# Nanobody design against a Micrococcales cupin domain-containing protein

Target sequence: MLQATTIILEHTSIPPEQVVEGSPTTGLAVLVEGTPEIGVWEHTPGVSTDIEVDELHVVLAGDATLEIEGHETLYLVPGAIVRLTTGMRTTWTVRETLRKLYVA

Starting nanobody, numbered sequentially: QVQLVESGGGVVQPGRSLRLSCAASGFLSVKTVLGWYRQAPGKQRELVASIRRTVDYTNYADSVKGRFTISRDNSKNTMYLQMNSLKPEDTAVYYCATWLSGHSPYSEYSHWGQGTQVTVSS

Predicted structure:
């Protein structure tokens, strides 16, 4: 049995070219290898950008705004479920450390 | 465990081309970044080019833009570096590497090949 909400994630800094504001860090652990891949991802307060892969995720903790180029802005709180597709250009504005479980 | 094997290095004259290959085995996350680093004698390793495993997103060092092209073939778990218009300044050991997106390539989640020598001289 795995506990996605409490597993300790090792964090590292985000590449500077992806940072818009602050000094956020991310953590990621792959919990189940294969198809589907299942993991936990976490982002501390700050603003960063990314290009996404196919995944479904549920927000486990935190408070953030997710902007997706060409799509409506999303407000992320625990319980939010989002489907991302490969190539989406995103901006993550994180106010309280955001943790998600993803299935990809 | 991930293992990386480089090939394609050699000695060439300035202005010529080489193609490097890096074959990966083992599990690679959908969030993996694949890349080439190089290290010239007496210098630090520097990023040459990177490509995301599952999305078309590439980065290049300014010194190689327009001359080098990174690509991948996910069906073979292999990435390539096409090096055109080679200069003596490109002489280095070239390392293939994998790391998780958003993580340092020097973290515990990173994997490195043994390196392949590229020498550009007359």
């Amino acid at each position: 049995m795995l506990q996605a909400t409490t597993i300790i994630l090792e964090h590292t800094s985000i590449p500077p070219e992806q940072v818009v504001e602050g000094s956020p860090t991310t953590g990621l652990a792959v919990l189940v290898e294969g198809t589907p891949e299942i993991g936990v991802w976490e982002h501390t307060p700050g603003v960063s950008t990314d290009i996404e892969v196919d995944e479904l995720h549920v927000v486990l903790a935190g408070d953030a705004t997710l902007e997706i180029e060409g799509h409506e802005t999303l407000y992320l709180v625990p319980g939010a479920i989002v489907r991302l597709t490969t190539g989406m250009r995103t901006t993550w504005t994180v106010r309280e450390t955001l943790r998600k479980l993803y299935v990809a | 465990q991930v293992q990386l094997v480089e090939s394609g290095g050699g000695v060439v004259q300035p202005g010529r081309s080489l193609r490097l290959s890096c074959a990966a085995s083992g599990f690679l996350s959908v969030k993996t970044v694949l890349g080439w680093y190089r290290q010239a004698p007496g210098k630090q390793r520097e990023l040459v080019a990177s490509i995301r495993r599952t999305v078309d997103y590439t980065n290049y060092a300014d010194s190689v833009k327009g001359r080098f092209t990174i690509s991948r073939d996910n069906s073979k778990n292999t990435m390539y570096l096409q090096m055109n218009s080679l200069k003596p300044e490109d002489t280095a050991v070239y390392y293939c590497a994998t790391w998780l997106s958003g993580h340092s390539p020097y973290s515990e989640y990173s994997h490195w090949g043994q390196g392949t020598q590229v020498t550009v001289s007359s």

All structures and binding outcomes here are computed predictions, not measurements.

## 1. S29→D + R52→H

Problem: Does S29→D + R52→H weaken binding, as a colleague thinks?

Solution: Yes, predicted binding falls sharply, so the starting design remains the parent, the best so far. Binder S29 hydrogen-bonds to target E37, while R52 pairs with target D50 and bonds to the I51 backbone. The variant cannot be placed reliably; charge repulsion or a lost salt bridge could be responsible.

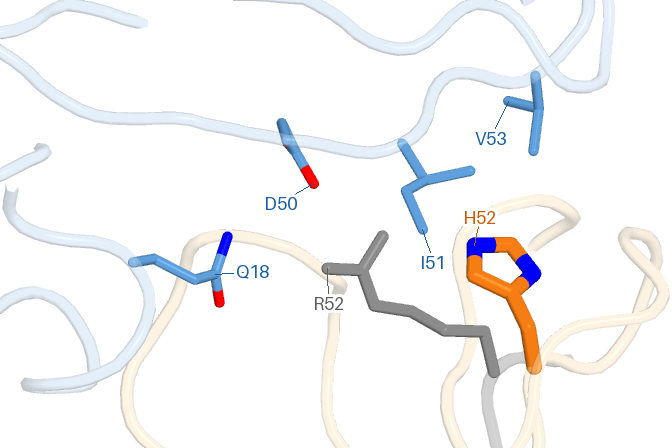
R52→H near target D50 and I51, with the old side chain gray, the new one orange and target residues blue. These views use one predicted model apiece and draw its polar contacts as dashes; the description keeps to bonds found in a majority of the models.

## 2. L100→D

Problem: How does L100→D compare with the parent?

Solution: It is predicted to underperform. Both side chains contact target L28, but a charged carboxylate presumably suits that hydrophobic neighbour less well.

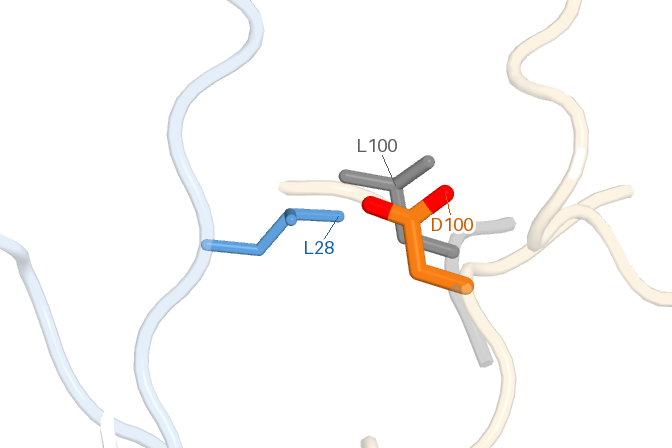
L100→D beside target L28.

## 3. T54→G

Problem: What verdict would you give T54→G?

Solution: Neutral; predicted binding is about flat, and the parent stays. Either residue only grazes target V53 and T86, suggesting that threonine contributes little.

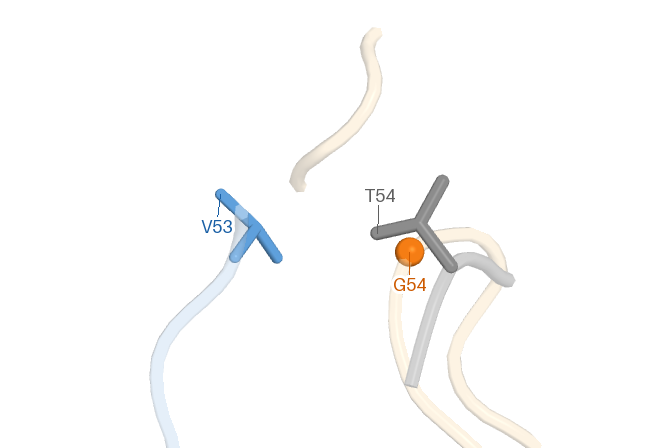
T54→G beside target V53.

## 4. G102→H

Problem: Does G102→H make a better binder?

Solution: Yes, in the model, and it becomes the parent. Histidine keeps glycine's backbone hydrogen bond to target T26, rests against I14, and adds bonds to S48, D50 and the T49 backbone. Binder S101 and S104 also gain bonds, so filling this space probably anchors the CDR3 loop.

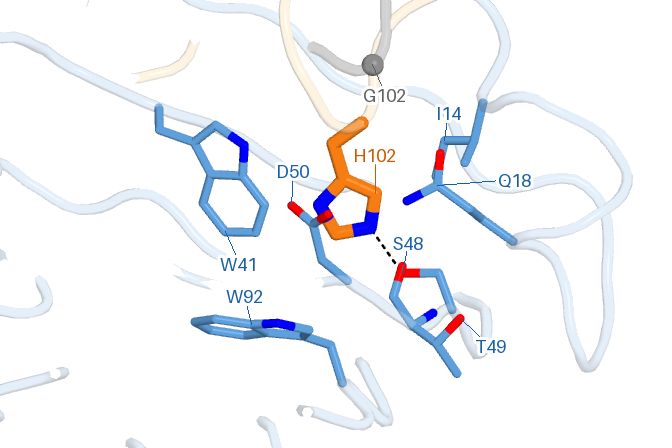
G102→H among target I14, S48, T49 and D50.

## 5. F27→H + S101→M

Problem: What is the expected outcome of F27→H + S101→M?

Solution: Greatly diminished predicted binding. Binder position 27 gains a hydrogen bond to target E37 but loses packing against target V30 and E37. Methionine trades serine's bond to target D50 for contact with E52 and V53. Either exchange could be costly.

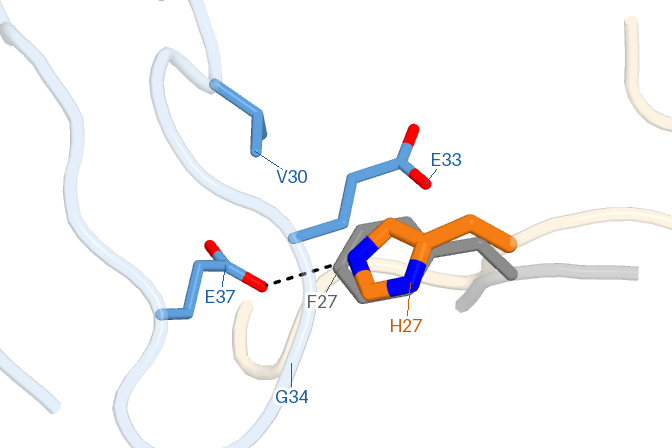
F27→H near target V30, E33 and E37.

## 6. S104→D

Problem: A colleague expects S104→D to bind more poorly. Do you agree?

Solution: Yes, far more poorly by prediction. The backbone of binder S104 bonds to target T12 and S13, whereas aspartate holds no lasting contact and the nanobody shifts. Its size or charge may disturb this close backbone pairing.

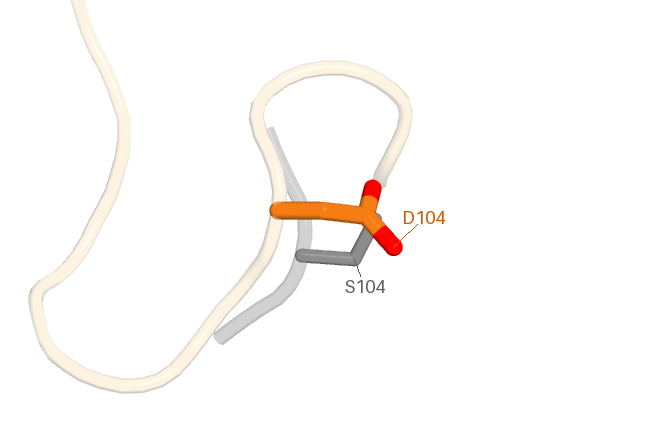
S104→D, with the old binder laid onto the new pose and no target residue close enough to draw.

## 7. S104→N + Y109→A

Problem: How does S104→N + Y109→A fare against the parent?

Solution: It is predicted to underperform badly, with no dependable binding arrangement. Binder Y109 lies against target T12 and L28 and bonds to the E10 and L28 backbones. Removing its ring, disturbing binder S104, or both may explain the drop.

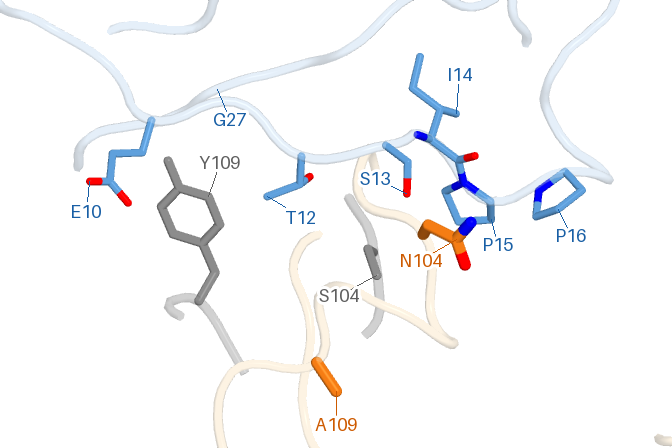
S104→N + Y109→A laid onto the parent's pose, near target E10, T12 and S13.

## 8. H102→G + S107→G

Problem: What is your verdict on H102→G + S107→G?

Solution: Unfavourable; computed binding goes down. The glycines give up histidine's hold on target I14, S48 and D50 and serine's contact with target T12. This agrees with variant 4, although both replacements may contribute.

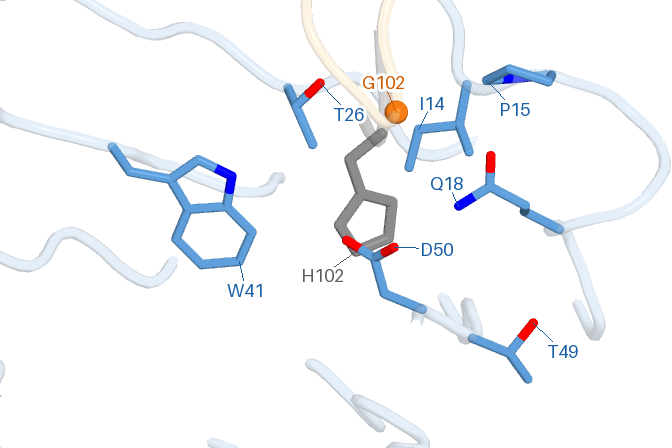
H102→G near target I14, T26 and D50.

## 9. K31→F + H102→Y

Problem: Does K31→F + H102→Y improve the binder?

Solution: No, it is predicted to be much worse, and its placement is uncertain. Phenylalanine cannot reproduce binder K31's salt bridge with target E55, and tyrosine may be too large for histidine's site beside target I14 and D50.

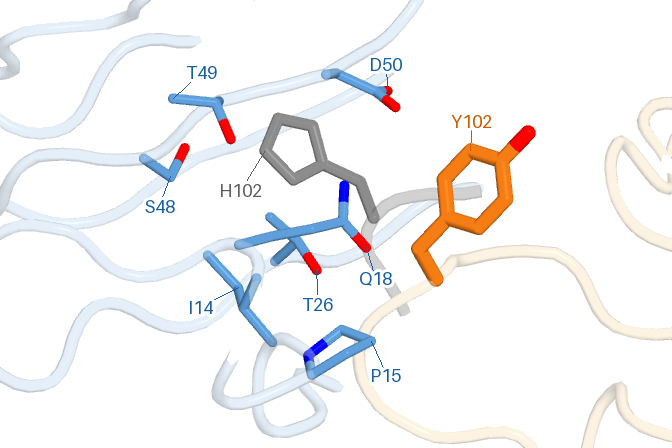
H102→Y laid onto the parent's pose, near target I14, S48 and D50.

## 10. F27→T + K31→W

Problem: What should we expect from F27→T + K31→W?

Solution: Much weaker predicted binding, without a trustworthy model of the complex. Threonine removes the ring lying across target V30, E33 and E37, while tryptophan puts bulk in place of the charge facing target E55. Either could matter.

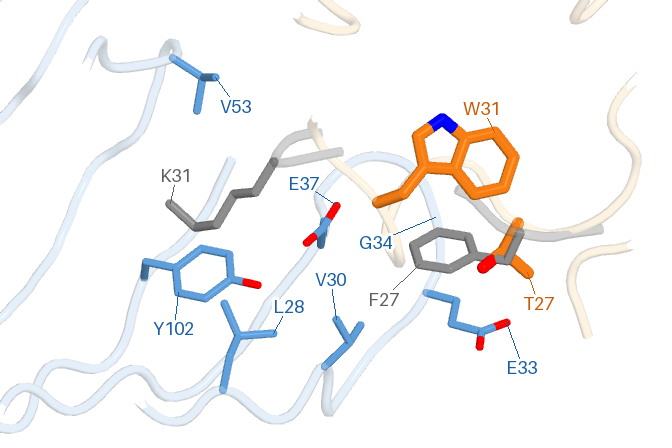
F27→T + K31→W laid onto the parent's pose, near target L28, V30, E37 and Y102.

## 11. H102→N + H103→F

Problem: Is H102→N + H103→F a weaker binder, as a colleague suspects?

Solution: No, it is predicted to bind more strongly and becomes the parent. Asparagine keeps contact with target I14 and D50, though some of histidine's hydrogen bonds disappear. Phenylalanine loses a bond to target T26 but extends the packing on T26, G27 and L28 to T12 and W41, plausibly a better hydrophobic fit.

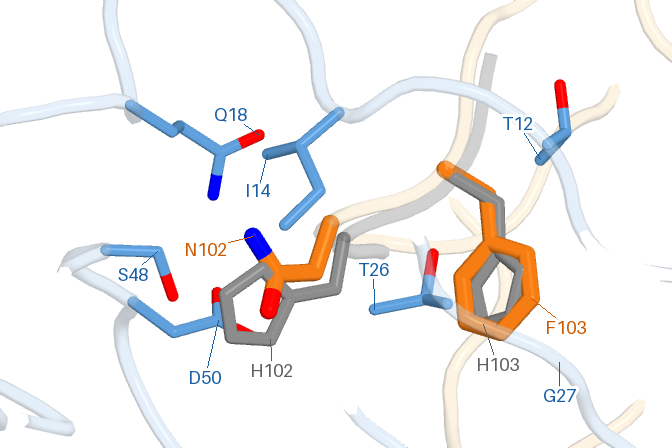
H102→N + H103→F near target T12, I14, T26 and D50.

## 12. K31→Y + T54→L

Problem: How does K31→Y + T54→L compare with the parent?

Solution: It is predicted to outperform the parent and replaces it. Tyrosine retains contact with target L28 and Y102, adds V53, and swaps the E55 salt bridge for a hydrogen bond. It also removes a positive charge near target K100. Leucine loses threonine's backbone bond to target T86. Their separate contributions are unknown.

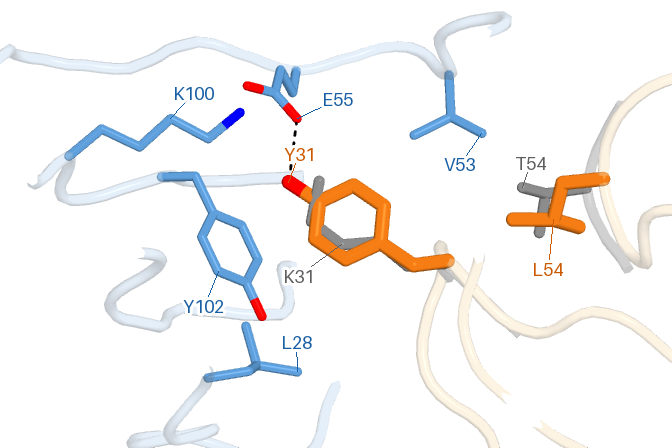
K31→Y + T54→L near target V53, E55, K100 and Y102.

## 13. R52→Y + E108→A

Problem: How would you judge R52→Y + E108→A?

Solution: Unfavourable; modelled binding drops. Tyrosine touches target I51 but lacks arginine's bond to that backbone and its salt bridge with target D50. Alanine removes a like charge beside target E10, along with some packing; any relief seems insufficient.

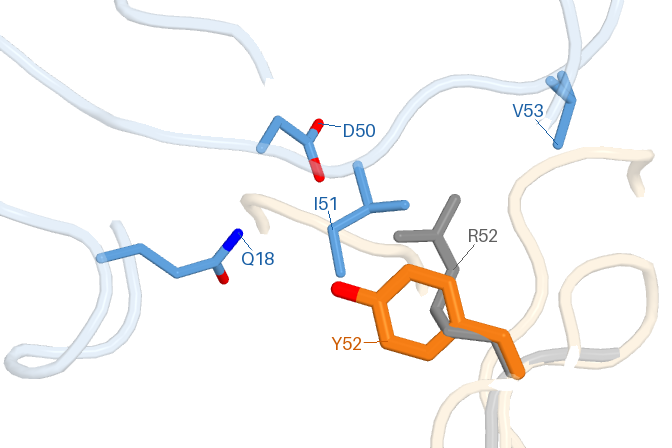
R52→Y near target D50 and I51.

## 14. N102→L

Problem: Does N102→L make a better binder?

Solution: No, predicted binding is about the same, so asparagine stays. Leucine loses side-chain bonds to target Q18 and S48, but keeps the backbone bonds and packs against target I14, Q18 and D50. Fit may matter more here than polarity.

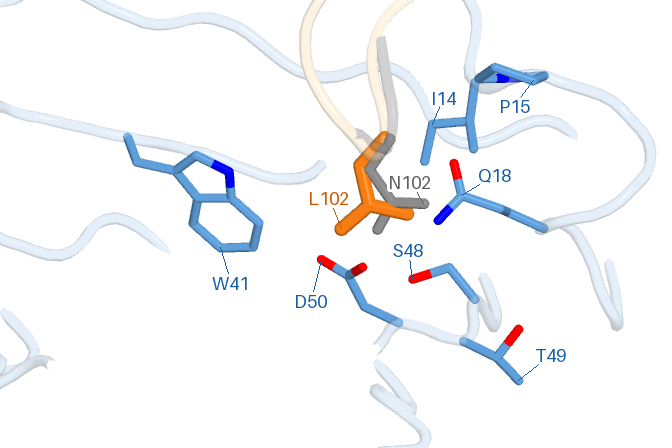
N102→L among target I14, Q18, S48 and D50.

## 15. F103→H

Problem: What is the expected outcome of F103→H?

Solution: Diminished binding, by prediction. Histidine still meets target T12, T26 and G27 but loses L28 and W41. This lone reversal supports a role for phenylalanine's hydrophobic ring in variant 11.

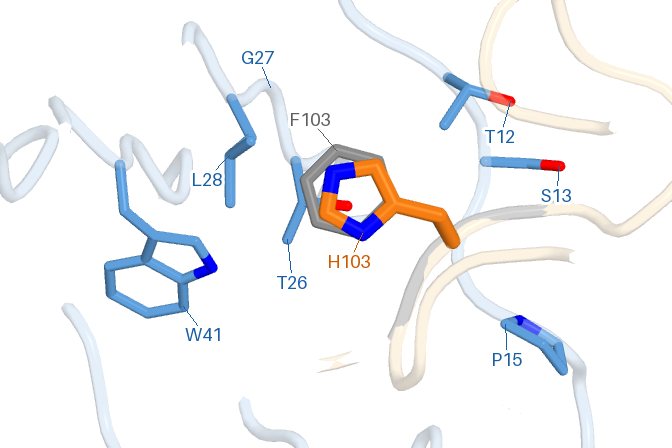
F103→H near target T12, T26, L28 and W41.

## 16. S101→N + Y109→T

Problem: Would S101→N + Y109→T weaken binding, as a colleague believes?

Solution: Yes, the prediction agrees. Asparagine keeps serine's bond to target D50 but loses Q18. Threonine, probably too short, sustains none of tyrosine's contacts with target E10, T12 and L28. Binder N102 loses contacts too.

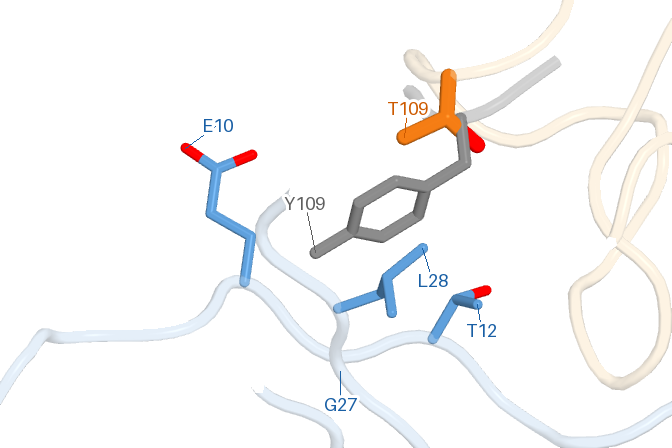
Y109→T near target E10, T12 and L28.

## 17. F27→E + V55→A

Problem: How does F27→E + V55→A fare against the parent?

Solution: It is predicted to do far worse. Glutamate forfeits phenylalanine's packing and brings negative charge toward target E33 and E37, a likely penalty. Binder position 55 only skims the target before and after, though its effect is not isolated.

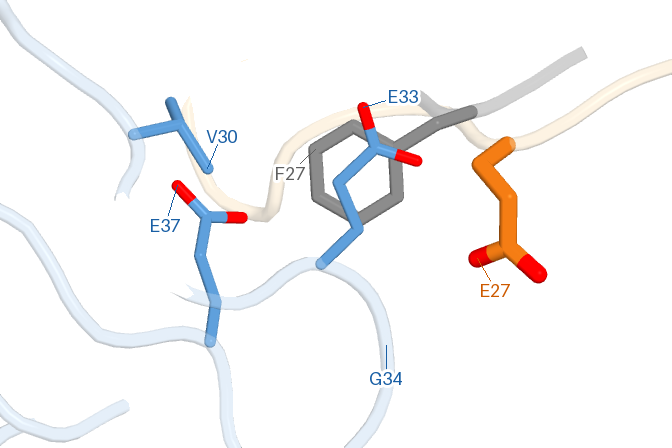
F27→E near target V30, E33 and E37.

## What this target wants from a binder

The best design is variant 12, carrying K31→Y + T54→L + G102→N + H103→F, and it is predicted to bind far better than the start.

Final sequence: QVQLVESGGGVVQPGRSLRLSCAASGFLSVYTVLGWYRQAPGKQRELVASIRRLVDYTNYADSVKGRFTISRDNSKNTMYLQMNSLKPEDTAVYYCATWLSNFSPYSEYSHWGQGTQVTVSS

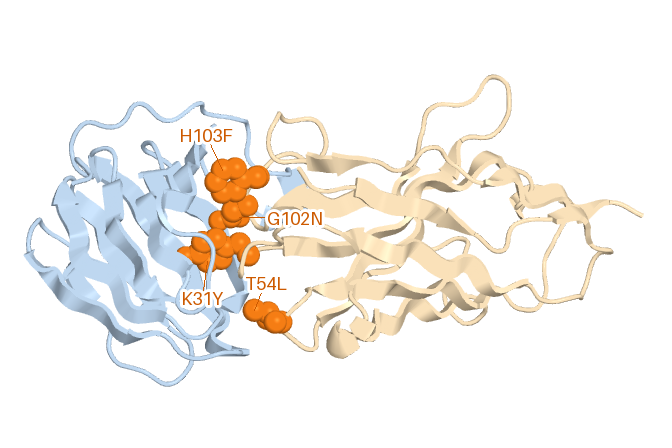
The final complex, with the target pale blue, the binder pale orange and side chains that differ from the start as orange spheres.

The predictions favour aromatic packing supported by polar bonds. In CDR3, binder F103 and Y109 cover target T12 and L28, while S101 and S104 supply hydrogen bonds. Binder position 102 suits a medium-sized side chain that reaches target I14, whether histidine, asparagine or leucine.

In CDR1, the favoured design has a hydrophobic ring at 27 and a residue at 31 that both packs and bonds to target E55. In CDR2, it keeps positive R52 opposite target D50, while binder position 54 seems tolerant. Evidence for binder positions 27, 31, 52, 101 and 109 comes only from paired replacements.

The predictions argue against aspartate at binder positions 100 and 104, glycine at 102 and histidine at 103. More tentatively, they discourage shrinking the aromatic residues or placing acidic ones near target E33 and E37.